The target was a transcriptional regulator of the ArsR family. The site on it was a largely hydrophobic surface formed by helices, with a short stretch of strand, connecting loops and the C-terminal tail around its edges.

Target sequence: MRSNDPADALHAILNMRRYLLLKHIAGDPTGCTISQLQASLPEQSPTGIYRDCLALEHAGLIQPTGGIPRRPHVESSWELATDVHALLATLAASFPARS

The starting binder, a helical miniprotein of 94 residues: MSKSKFSFFLKKLLFALVRLAIRVAYSEEGLPEDLEEVADSLVDKAEESENSKEAKENLFKALEILKDYYKANKIKDSEEIIEALKFMIKDILQ

Predicted complex (target, then binder):
Amino acid sequence: MRSNDPADALHAILNMRRYLLLKHIAGDPTGCTISQLQASLPEQSPTGIYRDCLALEHAGLIQPTGGIPRRPHVESSWELATDVHALLATLAASFPARS
Amino acid sequence: MSKSKFSFFLKKLLFALVRLAIRVAYSEEGLPEDLEEVADSLVDKAEESENSKEAKENLFKALEILKDYYKANKIKDSEEIIEALKFMIKDILQ
Repeated sequence: MRSNDPADALHAILNMRRYLLLKHIAGDPTGCTISQLQASLPEQSPTGIYRDCLALEHAGLIQPTGGIPRRPHVESSWELATDVHALLATLAASFPARS
Repeated sequence: MSKSKFSFFLKKLLFALVRLAIRVAYSEEGLPEDLEEVADSLVDKAEESENSKEAKENLFKALEILKDYYKANKIKDSEEIIEALKFMIKDILQ
């Protein structure tokens, strides 16, 4: 269940912690596991990282690696959403422009 | 290789988020239309710039419009938004 609400994208990123997670995910084309993200951000708990990844997924910014739904007992791995560039292109148009 | 695509993505993210912040201030927080137009113009100039220093200067000016408005109107929790965007500007447009 992903939201295309631009306000959700803003809230998902307007947090230095979540921005840093997104940056790390975007920087690794093979995807990032929770363990890899925690290694890069050692002050963050695995549970906190997972919740932040769910928020980024809800905002439409990331998706499970390969687009494959998350499975029980398999460590989550994350990549940029397939349509993230389209999302970014529509953010400025999310509220009516003025003439 | 992917470094240029990575930098391009982060810049697009930054400009989109600053524009979104301006739109939300206009739509939800009452930012006057003339200030919204000035702030949008500054983001356009920043995105068109070939110079990172000029781009940063224009984005910081746009954020000052938002910051001054939020302070004058006592908008709650706005400082975190401004600080996050300032961090992103410095991190992305080195």

All structures and binding outcomes here came from computational prediction, and none was measured experimentally.

In the starting model, the binder's first helix ran from Phe6 and Phe9, near the target's Ala26, to Leu20 and Arg23, against the target's Phe95. Its fourth helix covered the target's Leu14, Met16, Tyr19 and Lys23. Each design was made from the running best, initially this starting binder, and judged against it. Swaps always refer to binder residues.

The first design, Leu13→Phe, was computed to be unfavorable. Leu13, in the first helix, had rested against the target's Leu22, whereas the phenylalanine met the target's Ile13 and Leu88 instead. Its neighbors were still hydrophobic, so the difficulty probably lay in the size or shape of the ring.

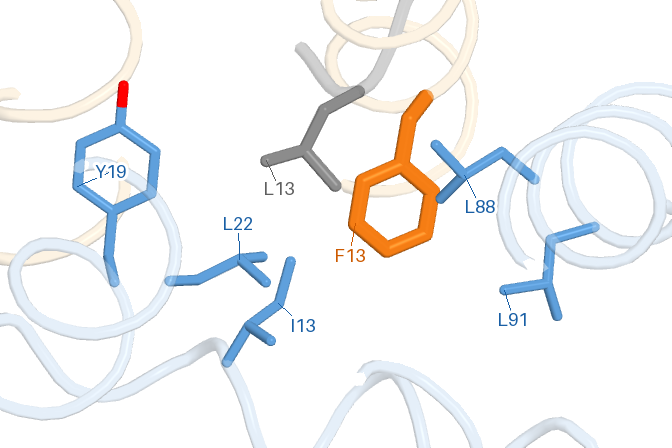
Leu13→Phe, with the old side chain in gray, the new one in orange and the target's Ile13, Tyr19, Leu22, Leu88 and Leu91 in blue. Dashes in these pictures mark polar contacts in a single prediction; only those that persist from model to model count as bonds in the text.

With Phe9→Tyr/Phe87→His, the modelled interaction got weaker. Phe9 had occupied a pocket lined by the target's Ala26, Leu80, Val84, His85 and Leu88. Tyrosine lay against the target's His85, Leu88 and Ala89, perhaps because the pocket offered its hydroxyl no partner. His87 kept the old ring's contacts with the target's Met16, Tyr19 and Leu20, but with a more polar surface. Either swap could have been responsible.

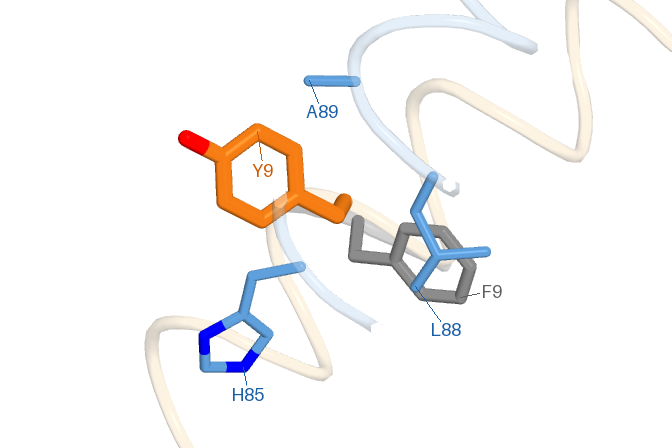
Phe9→Tyr beside the target's His85, Leu88 and Ala89, with the old binder superposed on the new pose.

Phe9→Ser, on its own, was expected to hurt. Serine only grazed the target's His85, the binder shifted, and its Phe6 came away from the target's Lys23 and Gly27. This suggested that the buried ring had helped hold that end of the first helix in place.

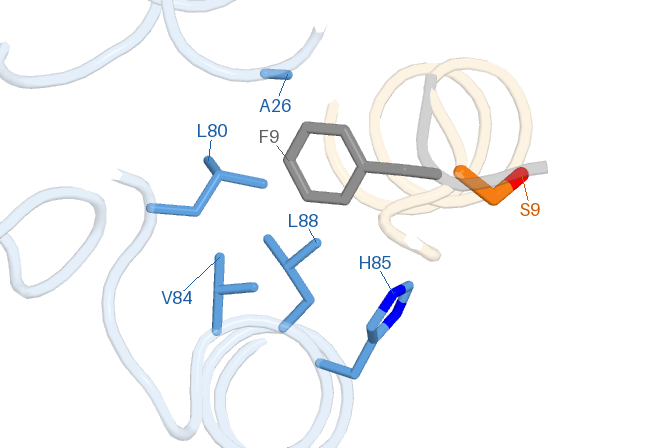
Phe9→Ser with the target's Ala26, Leu80, Val84, His85 and Leu88.

Ile81→Phe left the modelled interaction essentially unchanged and was not kept. Ile81, in the fourth helix, had touched the target's Leu14, and the ring reached the target's His11 as well. The binder's Val24 and Tyr70 also engaged that histidine, the latter through a hydrogen bond. Meanwhile the binder's Leu17, Leu20 and Leu85 lost contact with the target's Ile13, Leu10 and Leu14, respectively, so gains and losses may have cancelled.

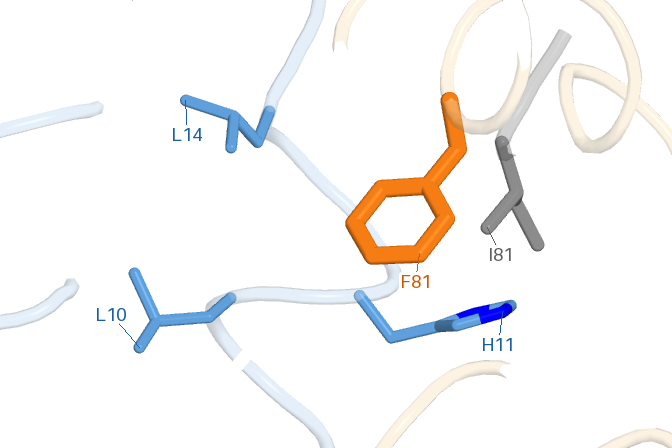
Ile81→Phe near the target's Leu10, His11 and Leu14.

The pair Phe87→Ile/Met88→Arg was computed to be strongly unfavorable. Phe87 had covered the target's Met16, Tyr19 and Leu20, while Met88 lay against the target's Ile13 and Tyr19. The variant could not be placed reliably, which left no new contacts to interpret. Removing an aromatic face and pushing a charge toward nonpolar surface were both plausible costs.

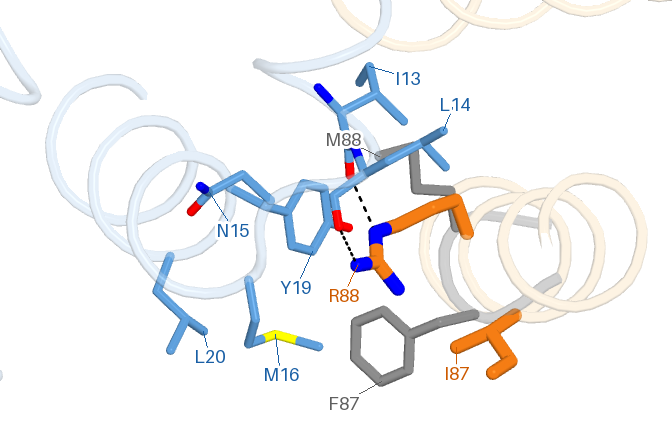
Phe87→Ile/Met88→Arg with the target's Ile13, Leu14, Asn15, Met16, Tyr19 and Leu20.

At the same positions, Phe87→His/Met88→Val was expected to hurt badly. Again the binding geometry was uncertain. Valine is hydrophobic but short, β-branched and less comfortable in a helix, so it may have lacked methionine's reach toward the target's Ile13 and Tyr19. Its effect could not be separated from that of the histidine.

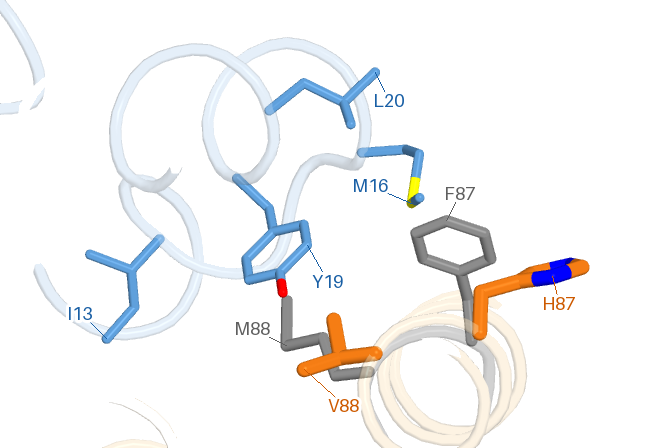
Phe87→His/Met88→Val with the target's Ile13, Met16, Tyr19 and Leu20.

Phe9→Met/Ala84→Leu/Phe87→Glu made the modelled interaction much weaker. Of the old ring's pocket, Met9 touched only the target's Leu80. Leu84 extended beyond alanine's contact with the target's Leu14 to its Asn15, Met16 and Tyr19, but Glu87 found no stable partner, and the binder moved on the surface. The added leucine apparently could not make up for removing both aromatic rings, and may itself have contributed to the shift.

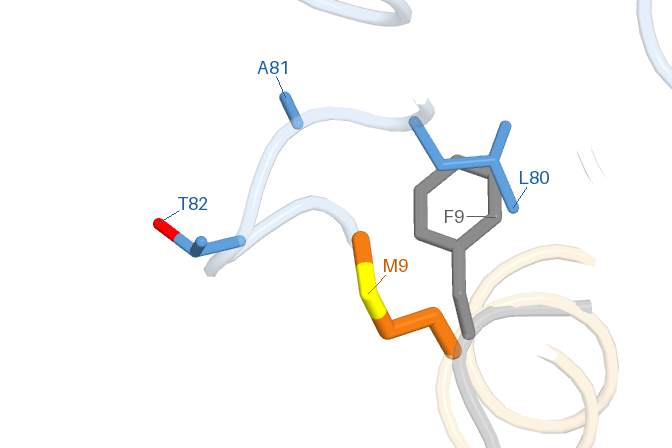
Phe9→Met near the target's Leu80, Ala81 and Thr82, with the old binder overlaid on the new pose.

Asp40→Glu/Ile81→Ala was computed to be favorable, and this design became the running best. Asp40, in the second helix, had made no persistent contact, while the longer glutamate just reached Arg98 in the target's tail. Ala81 still sat against the target's Leu14, so that contact did not require a large side chain. Charge attraction and alanine's preference for helices were both possible explanations, but neither swap was tested alone.

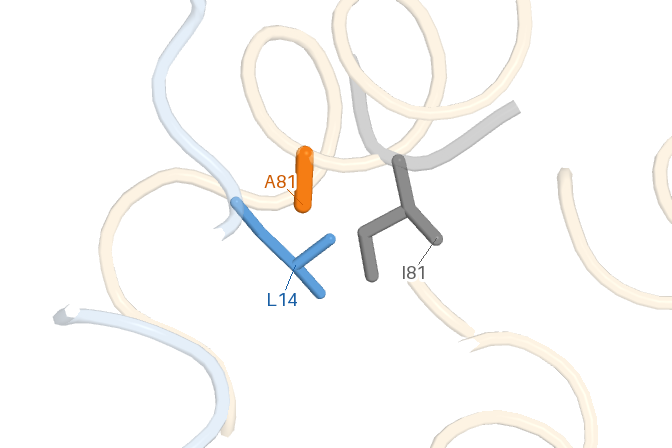
Ile81→Ala beside the target's Leu14.

On that background, Phe9→Met weakened the modelled interaction. Methionine settled against the target's Leu88 and Ala89, leaving most of the pocket that the ring had filled. The binder's Met1 and Lys5 picked up the target's His85, while its Phe6 exchanged the target's Lys23 and Gly27 for Leu22. Taken with the tyrosine and serine designs, this suggested a pocket suited to a flat, wholly nonpolar ring.

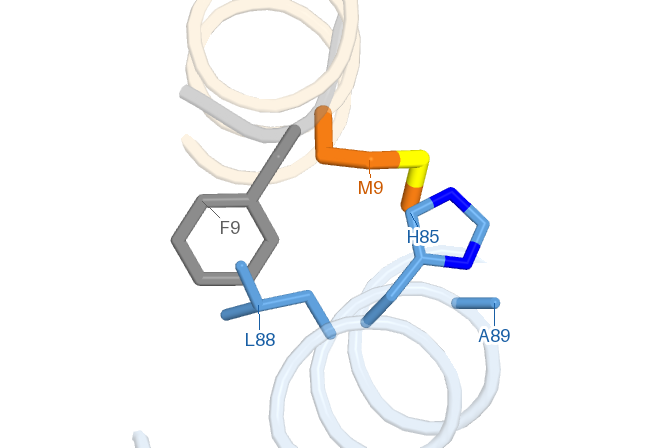
Phe9→Met with the target's His85, Leu88 and Ala89, the old binder superposed on the new pose.

The design carrying Leu13→Phe/Ser78→Trp/Ala84→Asn was expected to hurt considerably. Phe13 pressed on the target's Ile13, Leu22 and Leu61, where leucine had made only light contacts in the running best. Trp78 reached the target's Ala7, Leu10 and His11 from a previously unengaged position. Asn84 traded the target's Leu14 and Asn15 for Met16, and the binder's Phe9, Ala16 and Phe87 each lost some packing. The added bulk may have built new contacts at the expense of better-fitting ones.

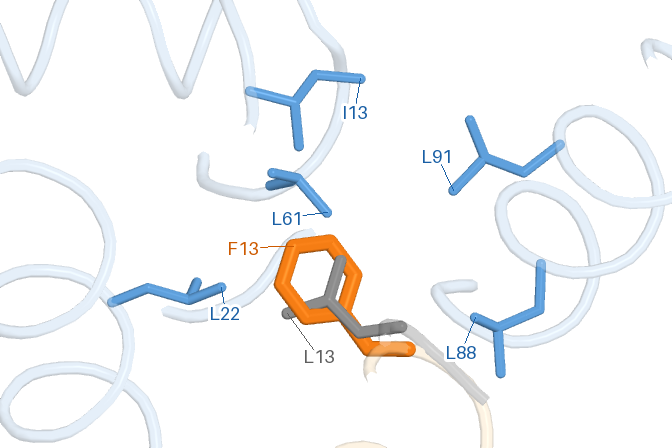
Leu13→Phe among the target's Ile13, Leu22, Leu61, Leu88 and Leu91.

For Leu10→Glu/Ala81→Leu, the computed effect was strongly unfavorable. The binder's Leu10 had brushed the target's Tyr19 and Lys23, and glutamate held neither, despite the lysine's opposite charge. Leu81 merely kept alanine's contact with the target's Leu14. The binder's Phe9, Ala16 and Asp91 lost packing against the target's Leu80, Leu91 and Tyr19, respectively. A poorly accommodated carboxylate could have explained this loosening, although the larger residue at position 81 might have shared the blame.

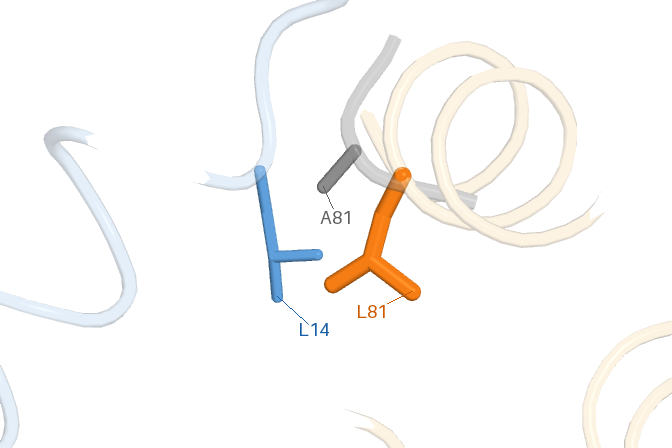
Ala81→Leu next to the target's Leu14.

The single swap Asp91→Val left the modelled interaction far weaker. Asp91, near the end of the fourth helix, had lain against the target's Tyr19, hydrogen-bonded to it and formed a salt bridge with the target's Lys23. Valine can make neither polar interaction, and the variant had no dependable placement. Those interactions therefore seemed important for positioning the binder.

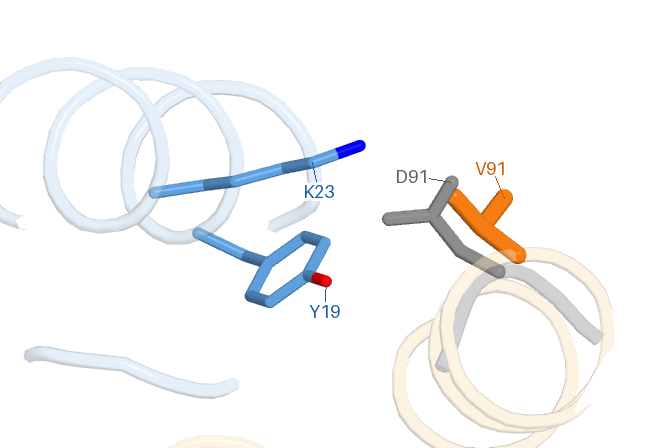
Asp91→Val with the target's Tyr19 and Lys23, the variant superposed on the earlier design's pose.

Arg19→Ile/Asp77→Leu was expected to hurt. The binder's Arg19 had leaned on the target's Phe95, a contact that the shorter isoleucine lost, and position 77 stayed clear of the target with either residue. The binder's Phe9 also let go of the target's Leu88, and its Glu28 approached the like-charged Asp5 of the target. Gains elsewhere, including a hydrogen bond from the binder's Arg23 to the backbone of the target's Ala92, apparently did not compensate.

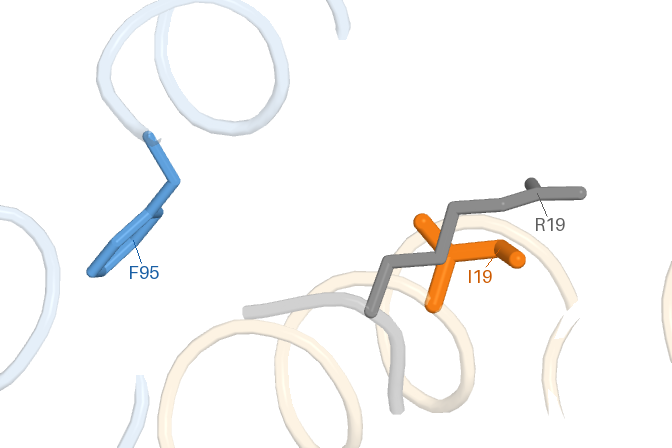
Arg19→Ile beside the target's Phe95.

With Val24→Ala/Asp91→Ser, the modelled interaction got much weaker. Position 24 exchanged a glancing contact with the target's Leu10 for one with its His11. Ser91 still touched the target's Tyr19 and hydrogen-bonded to both that residue and the target's Lys23, but a neutral side chain cannot form a salt bridge. Together with the valine result, this pointed to the charge of Asp91, though the swap at position 24 could also have mattered.

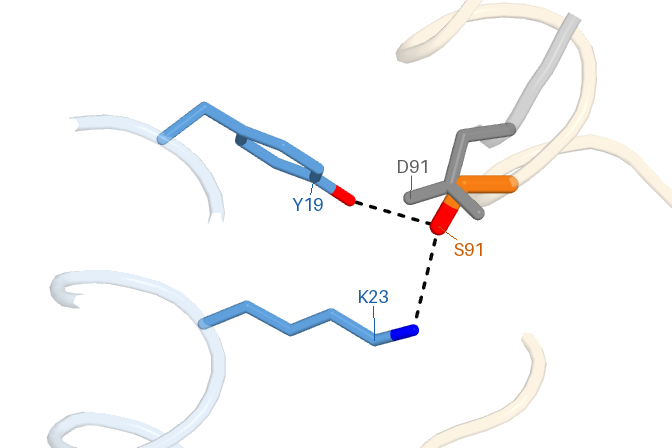
Asp91→Ser with the target's Tyr19 and Lys23.

The charge reversal Arg23→Glu was computed to be unfavorable. Arginine had rested on the target's Phe95 and donated a hydrogen bond to the backbone of the target's Ser94. Glutamate kept the packing but lost the bond, which was the likeliest cost, since a carboxylate cannot donate to a backbone carbonyl.

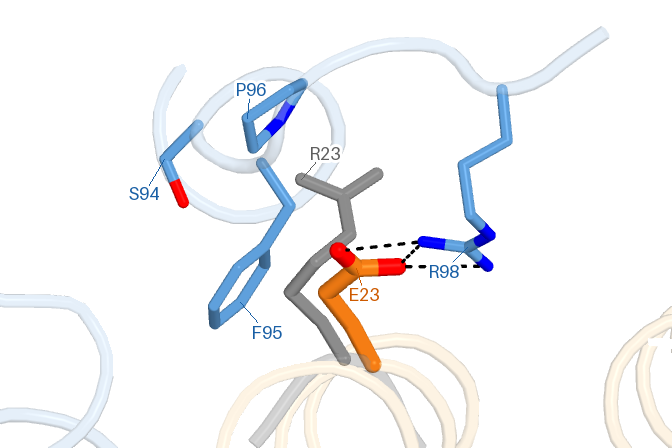
Arg23→Glu near the target's Ser94, Phe95, Pro96 and Arg98.

Phe9→Arg/Leu85→Phe/Phe87→Tyr was expected to hurt a great deal. Arg9 only skimmed the target's Ala26 and Leu80, and the binder's Phe6, Ala16 and Arg19 lost contacts as the first helix repacked. The other swaps kept their target partners, Leu14 for Phe85, and Met16, Tyr19 and Leu20 for Tyr87. Replacing the pocket's ring with a charged chain was thus the leading suspect, although it was not isolated.

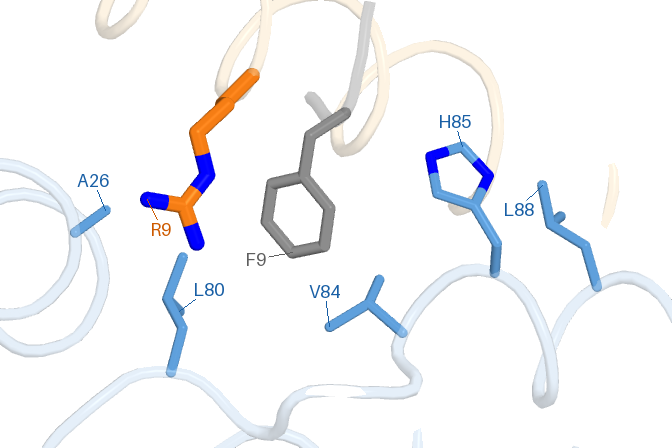
Phe9→Arg with the target's Ala26, Leu80, Val84, His85 and Leu88.

Ala16→Met/Leu17→Ala/Glu48→Leu made the modelled interaction stronger, and all three swaps passed into the running best. Ala16 had touched only the target's Leu91, whereas methionine spread across the target's Leu10, Leu91, Ala92 and Phe95. Ala17 retained just a light touch on the target's Leu10, Ile13 and Leu14, where leucine had packed, and the binder's Phe9 lost the target's His85. Position 48 made no lasting contact before or after. Moving bulk from position 17 to 16 plausibly filled the surface better, but no single swap could be credited.

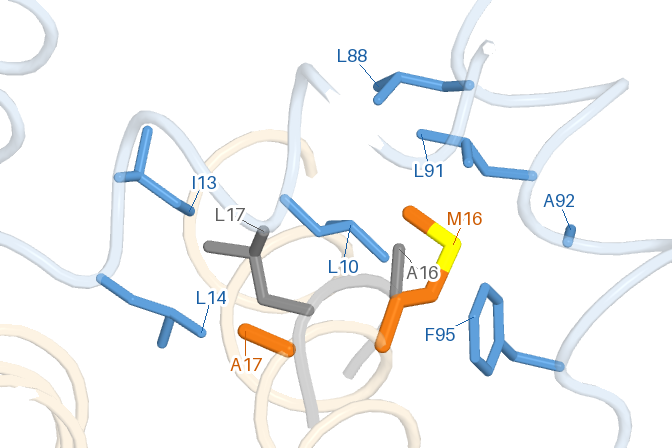
Ala16→Met/Leu17→Ala among the target's Leu10, Ile13, Leu14, Leu88, Leu91, Ala92 and Phe95.

Arg19→Gln/Met88→Leu was computed to be highly unfavorable. In the running best, Arg19 lay along the target's Phe95 and Ala97, and Met88 against the target's Tyr19. The prediction gave no trustworthy arrangement for the variant, so its contacts could not explain the loss. Both swaps shortened a long, flexible side chain, and reach may have mattered at either position.

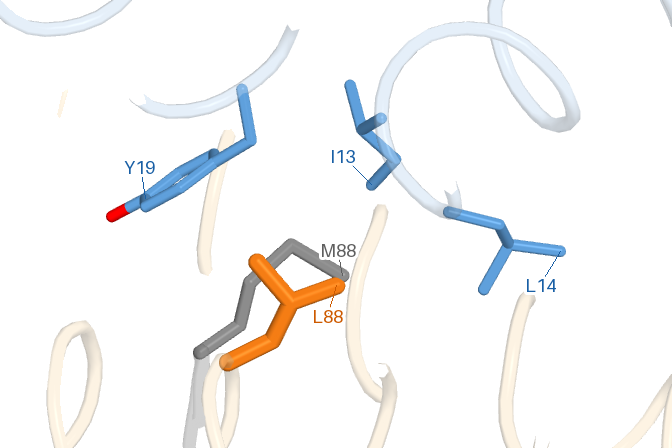
Met88→Leu with the target's Ile13, Leu14 and Tyr19.

Leu10→Phe was expected to help, and it joined the running best. Where leucine had only grazed the target's Tyr19 and Lys23, the ring packed against both, and against the target's Leu22 and Ala26 too. Its neighbors gave up some ground: the binder's Phe6 lost the target's Lys23, and its Phe9 lost the target's Ala26 and Leu80. The ring seemed to fill an underused patch of nonpolar surface, presumably including the lysine's aliphatic stem, which also fitted the poor result of the design with glutamate here.

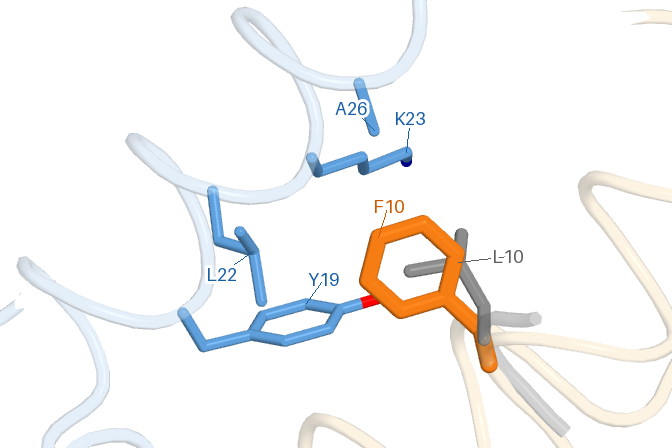
Leu10→Phe with the target's Tyr19, Leu22, Lys23 and Ala26.

That design was the best overall, carrying Leu10→Phe/Ala16→Met/Leu17→Ala/Asp40→Glu/Glu48→Leu/Ile81→Ala. Its modelled interaction was far stronger than that of the starting binder, and its interface was predicted with confidence.

Final sequence: MSKSKFSFFFKKLLFMAVRLAIRVAYSEEGLPEDLEEVAESLVDKAELSENSKEAKENLFKALEILKDYYKANKIKDSEEAIEALKFMIKDILQ

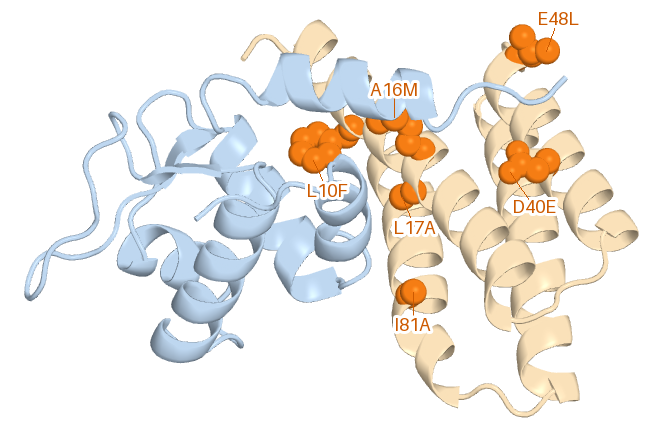
The whole final complex, with the target in pale blue, the binder in pale orange and the side chains that differ from the start as orange spheres.

Along the binder's first helix, the predictions favored hydrophobic side chains matched to the space available. That meant phenylalanine at position 9, against the target's Val84 and Leu88, and another at position 10, against the target's Tyr19, Leu22, Lys23 and Ala26. Leucine was preferred to phenylalanine at 13. Methionine at 16, reaching toward the target's Leu91 and Phe95, did well in combination with alanine at 17. On the fourth helix, the predictions favored keeping Phe87 and Met88 around the target's Tyr19, although these were only ever changed alongside other residues, and alanine sufficed at 81 and 84 over the target's Leu14.

At the rim, the predictions favored complementary polar groups: the binder's Asp91 for the target's Tyr19 and Lys23, and its Arg23, probably with Arg19, beside the target's Phe95. In the final model the binder's Glu36 and Glu40 also formed salt bridges with the target's Arg98, its Asp44 hydrogen-bonded to that residue's backbone, and its Glu80 to the target's Asn15, though none of these contacts was tested separately. The predictions argued against replacing the binder's Phe9, neutralizing its Asp91, putting charges at its hydrophobic positions 9, 10, 87 and 88, and adding bulk merely because it touched more of the target.